Biochemist: The target is an EthD domain-containing protein.

Target sequence: MYRLTVLYGHPEDPAAFDEYYAETHIPLARKMKGLTGWTIGHCEAAEDGGKPPYYMIVGLYAESREALEAILASPEGRATVDDVPNFATGGAWFFFDDEQPIIPVSLS

Starting binder: GEYESDEELHEEMVEALREESEELAEQFEGGNYDDVPMSNVLIIQSILNSKFKGVTVTARLYRDKDTGKPVRELTVVVNKKRRKR

In silico complex, binder last:
Amino acid sequence: MYRLTVLYGHPEDPAAFDEYYAETHIPLARKMKGLTGWTIGHCEAAEDGGKPPYYMIVGLYAESREALEAILASPEGRATVDDVPNFATGGAWFFFDDEQPIIPVSLS
Amino acid sequence: GEYESDEELHEEMVEALREESEELAEQFEGGNYDDVPMSNVLIIQSILNSKFKGVTVTARLYRDKDTGKPVRELTVVVNKKRRKR
Repeated sequence: MYRLTVLYGHPEDPAAFDEYYAETHIPLARKMKGLTGWTIGHCEAAEDGGKPPYYMIVGLYAESREALEAILASPEGRATVDDVPNFATGGAWFFFDDEQPIIPVSLS
Repeated sequence: GEYESDEELHEEMVEALREESEELAEQFEGGNYDDVPMSNVLIIQSILNSKFKGVTVTARLYRDKDTGKPVRELTVVVNKKRRKR
């Protein structure tokens, strides 16, 4: 599977980030068609309460590079990606790779 | 895969993008993404990583400390393994 990973830096206002992401960004991004997976995870604080290097990690999955590129080039994909500057006050890093499962991810 | 000078690699990347889209090639060649949609920046990253093995192209959004404005950036890093014998 082909994957886009997004690393969000620590925002100026984490509560505002979370609210915008949940109430505006996710509904916008749900309009994209053809994703085979989409996951988010807030990075956990260190045991001593220190901040991790990033705030939130996102994975977007598709069947192939061509499929993911087509999704991102669609009107819905462009709208989703172009929304990121509206809330990512701590910055964002974007990584594409061809994920090779060694042990397949399963929750069932 | 052949390692070239930074200038030669850049020119090859611009030409590779031009085969896909003149708009994307011009945006990459200019190196200033202030008026470039973030979606275009990601598409450039994806195309270049697909076509150029031995380099890593990373899209980044960050805030400029001097102006406070969001900045869009593409970084090209040549793998150290390609530079070794």

Structural biologist: Every structure and binding effect here is a computed prediction, not a measurement.

Biochemist: Could P37K/I43Y in the binder weaken the interaction?

Structural biologist: Unlikely; it should stay similar, so we keep the starting design. Binder K37, in a loop, sits closer to target D82 than proline does. But helix position 43 gives up target A73 and only grazes R78, and binder S50 loses its hydrogen bond to target R65. Gains and losses may cancel.

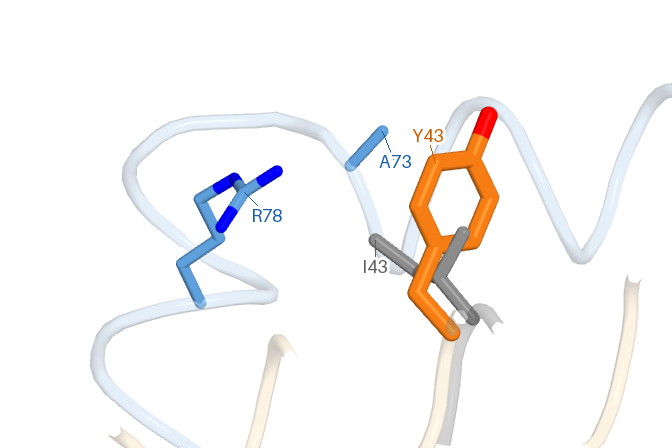
I43Y near target A73 and R78, with the old side chain gray, the new one orange and target residues blue. These views use one predicted model apiece and draw its polar contacts as dashes; some don't hold up in repeat predictions, and the text doesn't count them.

Biochemist: Any binding penalty from R63K?

Structural biologist: None predicted, and no bonus either, so arginine stays. Both positive side chains form a salt bridge from this binder strand to target E12.

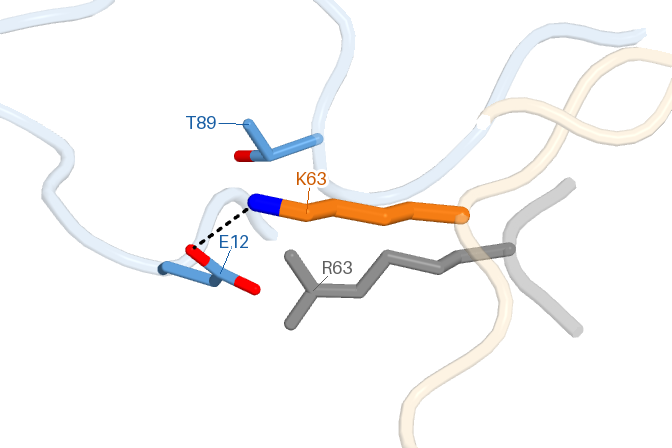
R63K with target E12 and T89.

Biochemist: Tell me what L61A/R63G does to affinity.

Structural biologist: It leaves predicted affinity about unchanged and isn't kept. Strand position 61 loses its packing against target V84 and P85 but retains its backbone hydrogen bond to A92. Glycine drops the salt bridge to target E12, which binder K65 takes over, perhaps compensating.

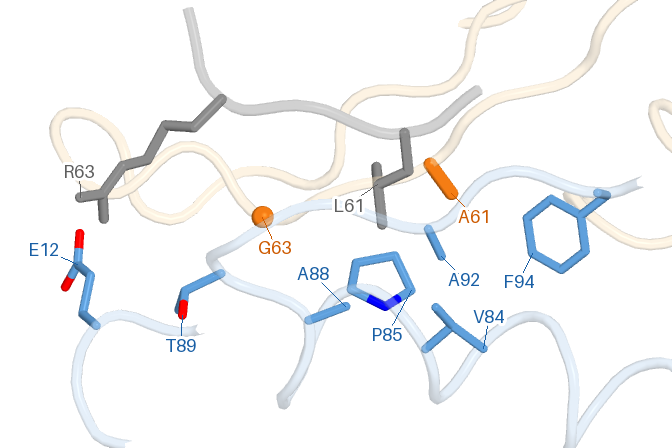
L61A/R63G with target E12, V84, P85 and A92.

Biochemist: Is the M38L mutant worse at binding than the best design so far?

Structural biologist: No, it's predicted to be better, and we carry it forward. On the binder's helix, leucine keeps methionine's contacts with target V81, D82 and F94 and adds V84 and P85. Its branched shape probably fits this patch better than the more flexible methionine.

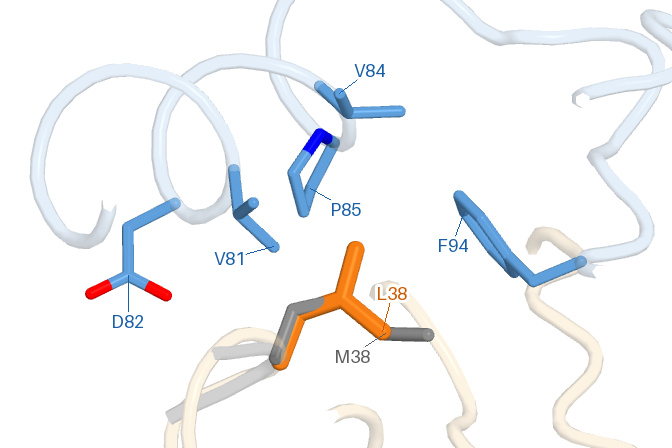
M38L with target V81, D82, V84, P85 and F94.

Biochemist: Could S39Q/R60L weaken the interaction?

Structural biologist: Yes, the prediction is weaker binding, so neither stays. On the helix, binder S39 hydrogen-bonds to target R78 and D82; the longer glutamine reaches the backbone of L72 and A73 instead. Binder L38 also loses target D82, V84 and F94, while strand position 60 still rests on target W93. The helix may be displaced, though neither mutation is tested alone.

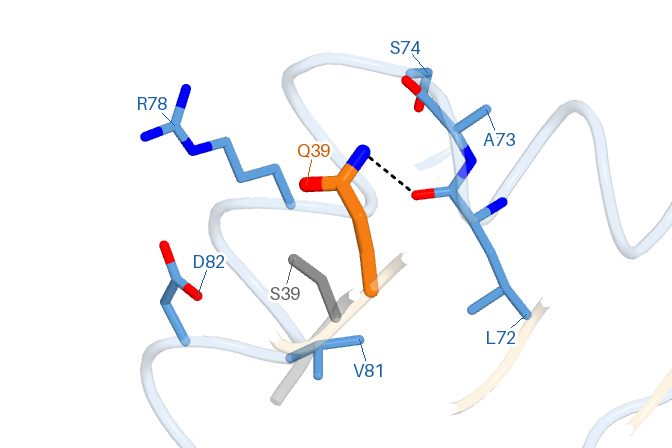
S39Q with target L72, A73, R78 and D82.

Biochemist: Any binding penalty from L42N?

Structural biologist: Yes, a large predicted one, so leucine stays. Binder L42 extends from the helix onto target V81 and F94, and with asparagine no reliable complex emerges. A polar amide probably suits that greasy surface poorly.

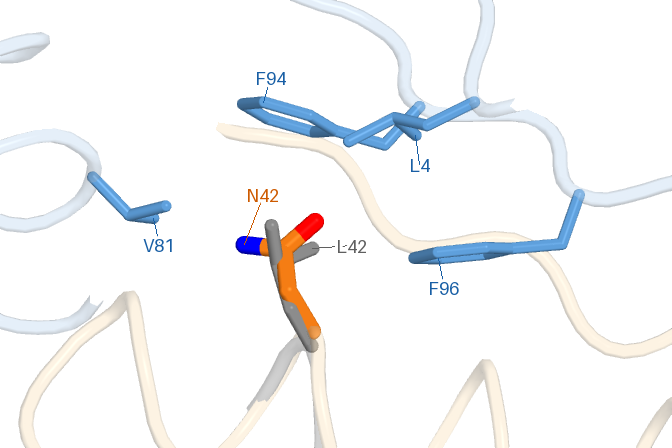
L42N with target L4, V81, F94 and F96.

Biochemist: Tell me what I43R/L61E does to affinity.

Structural biologist: It lowers predicted affinity and is dropped. Binder I43 touches target A73, whereas arginine finds no lasting partner. Binder E61 keeps target P85 and the backbone bond to A92 but loses V84. Charge at either nonpolar site could be responsible.

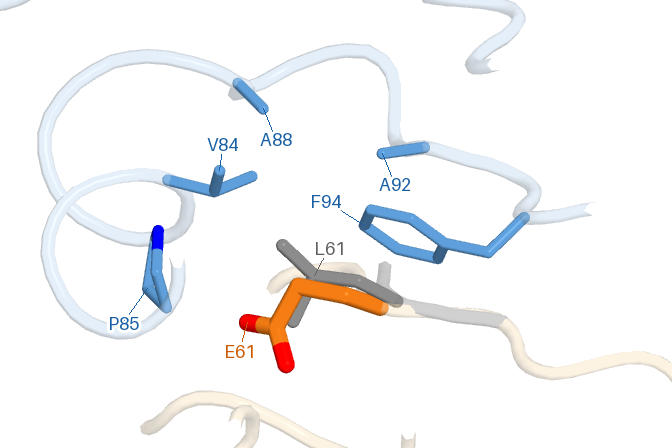
L61E with target V84, P85 and A92.

Biochemist: Is the L38N mutant worse than the best design so far?

Structural biologist: No, they're computed to be comparable, and leucine remains. Asparagine keeps target V81 but loses V84, P85 and F94. Its hydrogen bond to target D82, plus new helix contacts with target L72 and R78, may make up the difference.

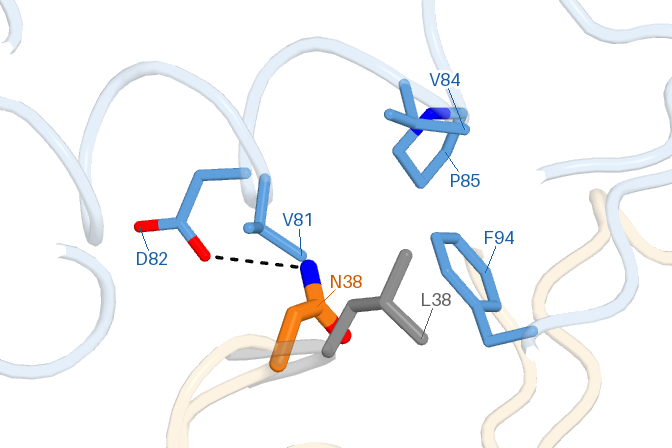
L38N with target V81, D82, V84, P85 and F94.

Biochemist: Could N40Q/L42P weaken the interaction?

Structural biologist: Yes, it's expected to weaken it greatly, so both are discarded. Binder N40 hydrogen-bonds to target R78 and binder L42 covers target V81 and F94, but the mutant can't be placed with confidence. Proline plausibly disrupts both the helix and that packing, though N40Q could contribute.

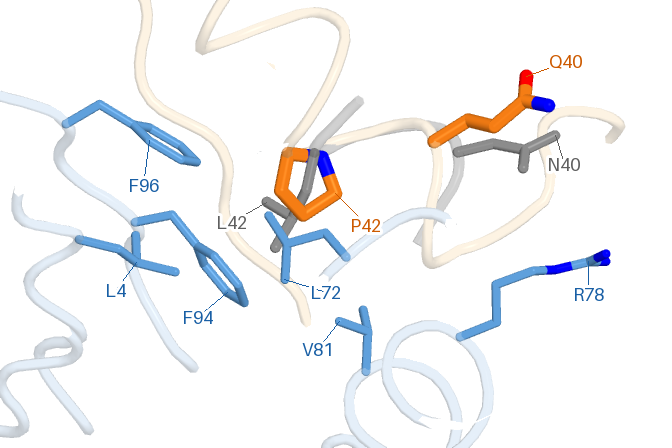
N40Q/L42P with target R78, V81 and F94.

Biochemist: Any binding penalty from I43L/S50G?

Structural biologist: None; it's a predicted bonus, and both helix mutations carry forward. Leucine lies against target A73 as isoleucine does, while glycine gives up most of serine's contact with target R65. These contacts don't explain the gain or tell us which mutation supplies it.

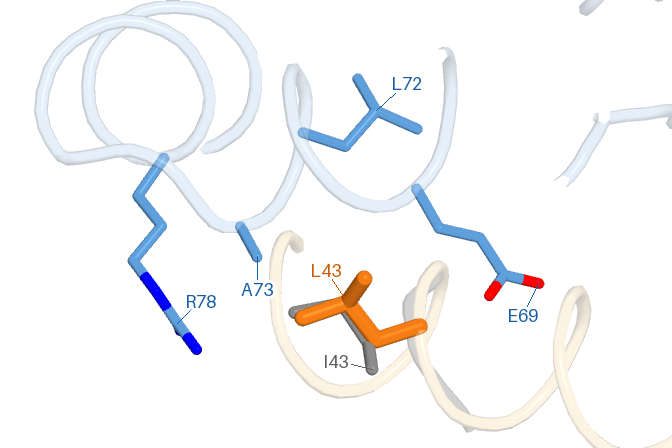
I43L with target E69, L72, A73 and R78.

Biochemist: Tell me what E2V does to affinity.

Structural biologist: It leaves modelled affinity about the same and isn't kept. Neither side chain at this binder loop position settles on the target.

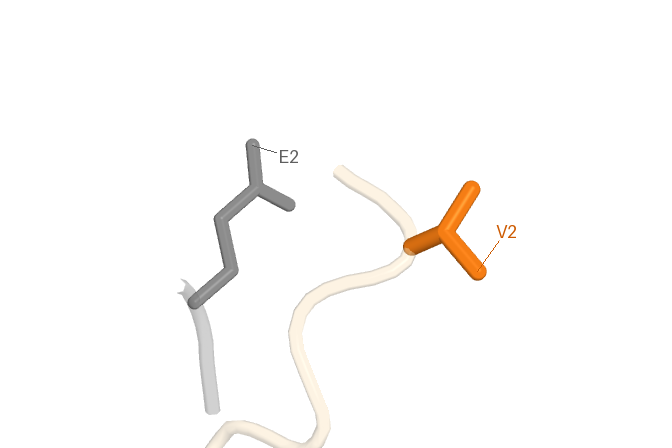
E2V, with the old binder laid onto the new pose and no target residue close enough to draw.

Biochemist: Is the L42Y mutant worse than the best design so far?

Structural biologist: Yes, far worse in the prediction, so leucine stays. Its packing against target V81 and F94 gives way to an uncertain binding mode. Tyrosine's ring and hydroxyl are probably too bulky or too polar for that space.

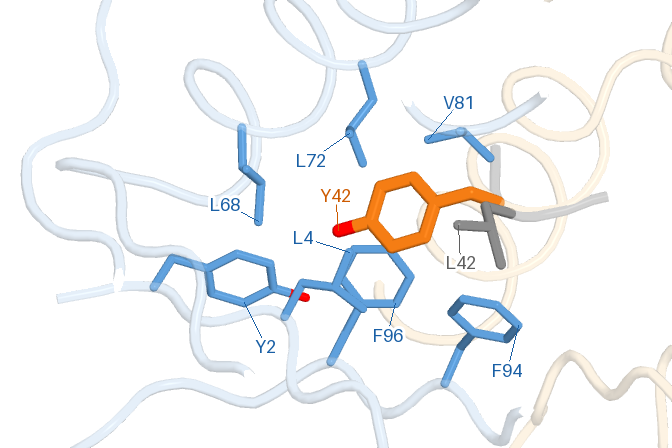
L42Y laid onto the earlier design's pose, with target L4, L72, V81, F94 and F96.

Biochemist: Could S39A/Q45N weaken the interaction?

Structural biologist: Unlikely; it's expected to stay similar, and we don't adopt it. Alanine loses serine's side-chain bond to target D82 but keeps the backbone bond and the packing against R78 and V81. Further along the helix, binder N45 still touches target F96 but lacks glutamine's bond to the F94 backbone. Those bonds look dispensable, or new contact between binder L42 and target F96 offsets them.

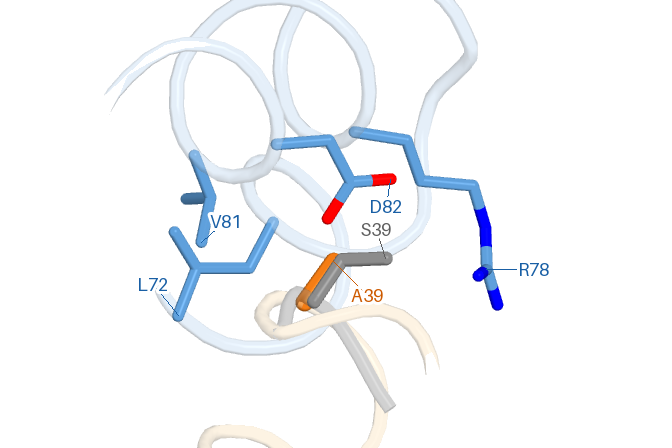
S39A with target R78, V81 and D82.

Biochemist: Any binding penalty from R72Y?

Structural biologist: None; the prediction shows a bonus, and tyrosine is kept. On the binder's second strand, arginine only brushes target P85, whereas tyrosine settles against it. Aromatic rings pair well with proline, which may explain the gain. Nearby, binder R63 gains a hydrogen bond to the target's P85 backbone, and binder L61 shifts from target V84 and P85 onto A92.

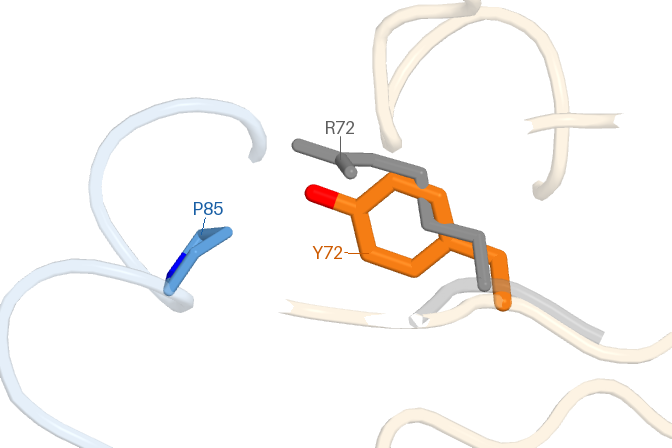
R72Y with target P85.

Biochemist: Tell me what S39W does to affinity.

Structural biologist: It lowers computed affinity, so serine stays. Tryptophan adds contact with target A73 and loses the side-chain bond to D82. Alanine also lacks that bond in S39A/Q45N without evident cost, so bulk is the likelier problem.

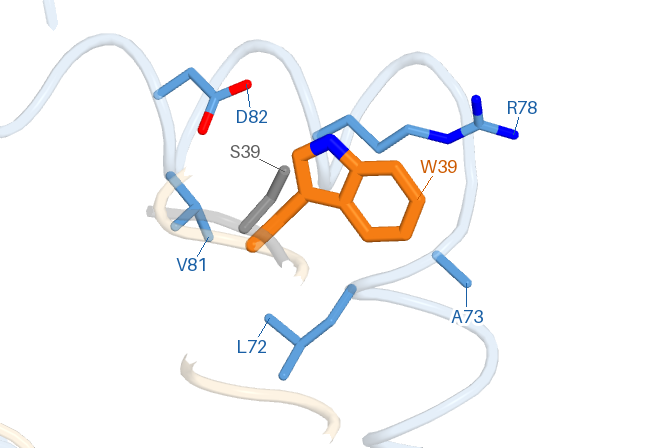
S39W with target A73, R78, V81 and D82.

Biochemist: Is the R60W/L61V mutant worse than the best design so far?

Structural biologist: Yes, it's predicted to bind much worse and is dropped. Yet binder position 60 still lies against target W93, and position 61 keeps its packing and backbone bond with target A92. The contacts don't account for the loss, and I can't assign it to either mutation.

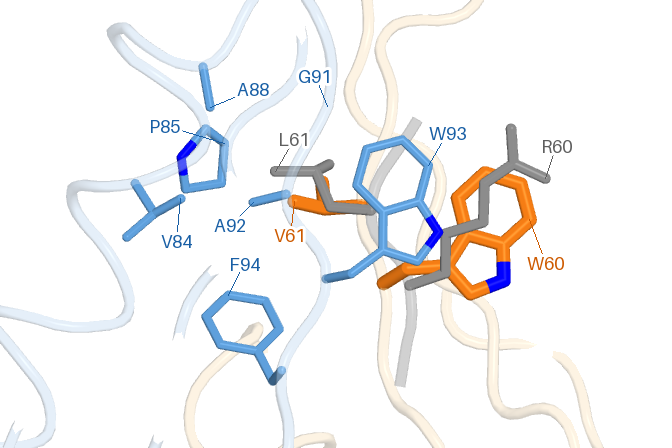
R60W/L61V with target A92, W93 and F94.

Biochemist: Could E2V weaken the interaction now that the binder carries Y72?

Structural biologist: Unlikely; predicted binding again stays similar, and glutamate remains. This loop position has no stable target contact before or after.

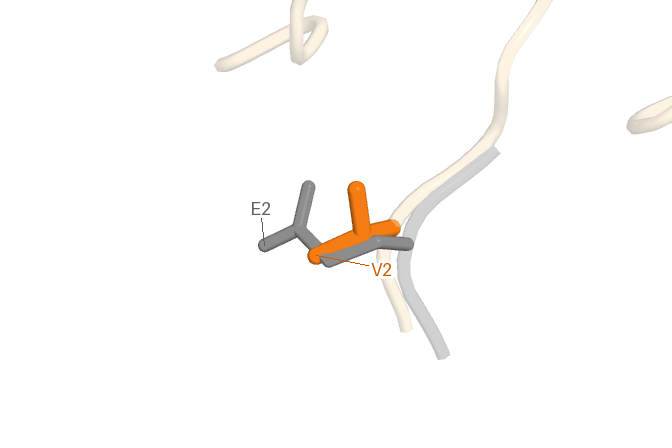
E2V, with no target residue close enough to draw.

Biochemist: Any binding penalty from G1S?

Structural biologist: None expected, and no bonus either, so glycine stays. The binder's first residue doesn't engage the target in either form.

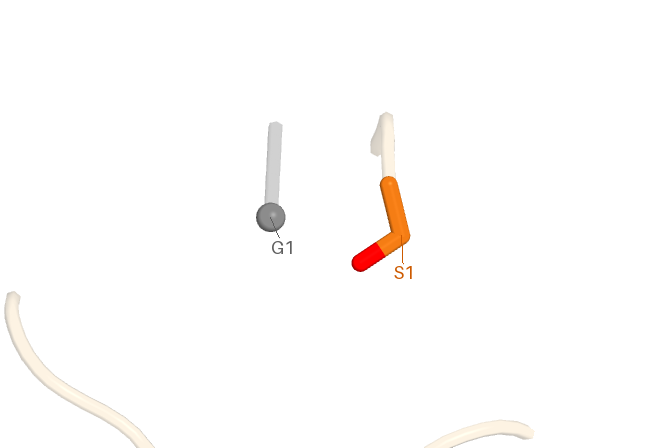
G1S, with the old binder laid onto the new pose and no target residue near enough to show.

Biochemist: Which design is best overall?

Structural biologist: M38L/I43L/S50G/R72Y, which has a confidently modelled interface and is predicted to bind far better than the start.

Final binder: GEYESDEELHEEMVEALREESEELAEQFEGGNYDDVPLSNVLLIQSILNGKFKGVTVTARLYRDKDTGKPVYELTVVVNKKRRKR

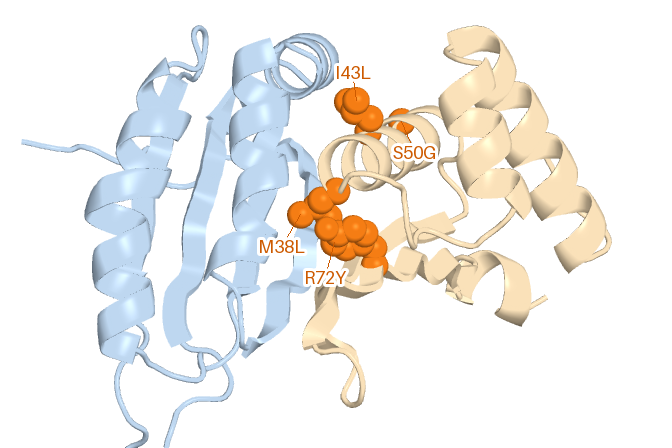
The final complex, with the target pale blue, the binder pale orange and side chains that differ from the start as orange spheres.

Biochemist: So what does this target want from a binder?

Structural biologist: The predictions favor a helix covering target V81, F94 and F96, beside a strand whose A59 and L61 pair with the target's backbone at F94 and A92.

On the binder's helix, they favor leucine at 42 above all. Position 38 does better with leucine than methionine, though asparagine is comparable to leucine. Position 39 suits a small residue, serine or alanine, against target R78, V81 and D82. Leucine at 43, facing target L72 and A73, is favored together with glycine at 50. On the second strand, tyrosine at 72 suits target P85, while the side chain at binder position 63 appears forgiving.

They disfavor polar, bulky or helix-breaking replacements at binder position 42, and large side chains at 39. The charged pair I43R/L61E and the strand pair R60W/L61V are also best avoided, and the mutations tried at the binder's N-terminus offer no predicted gain.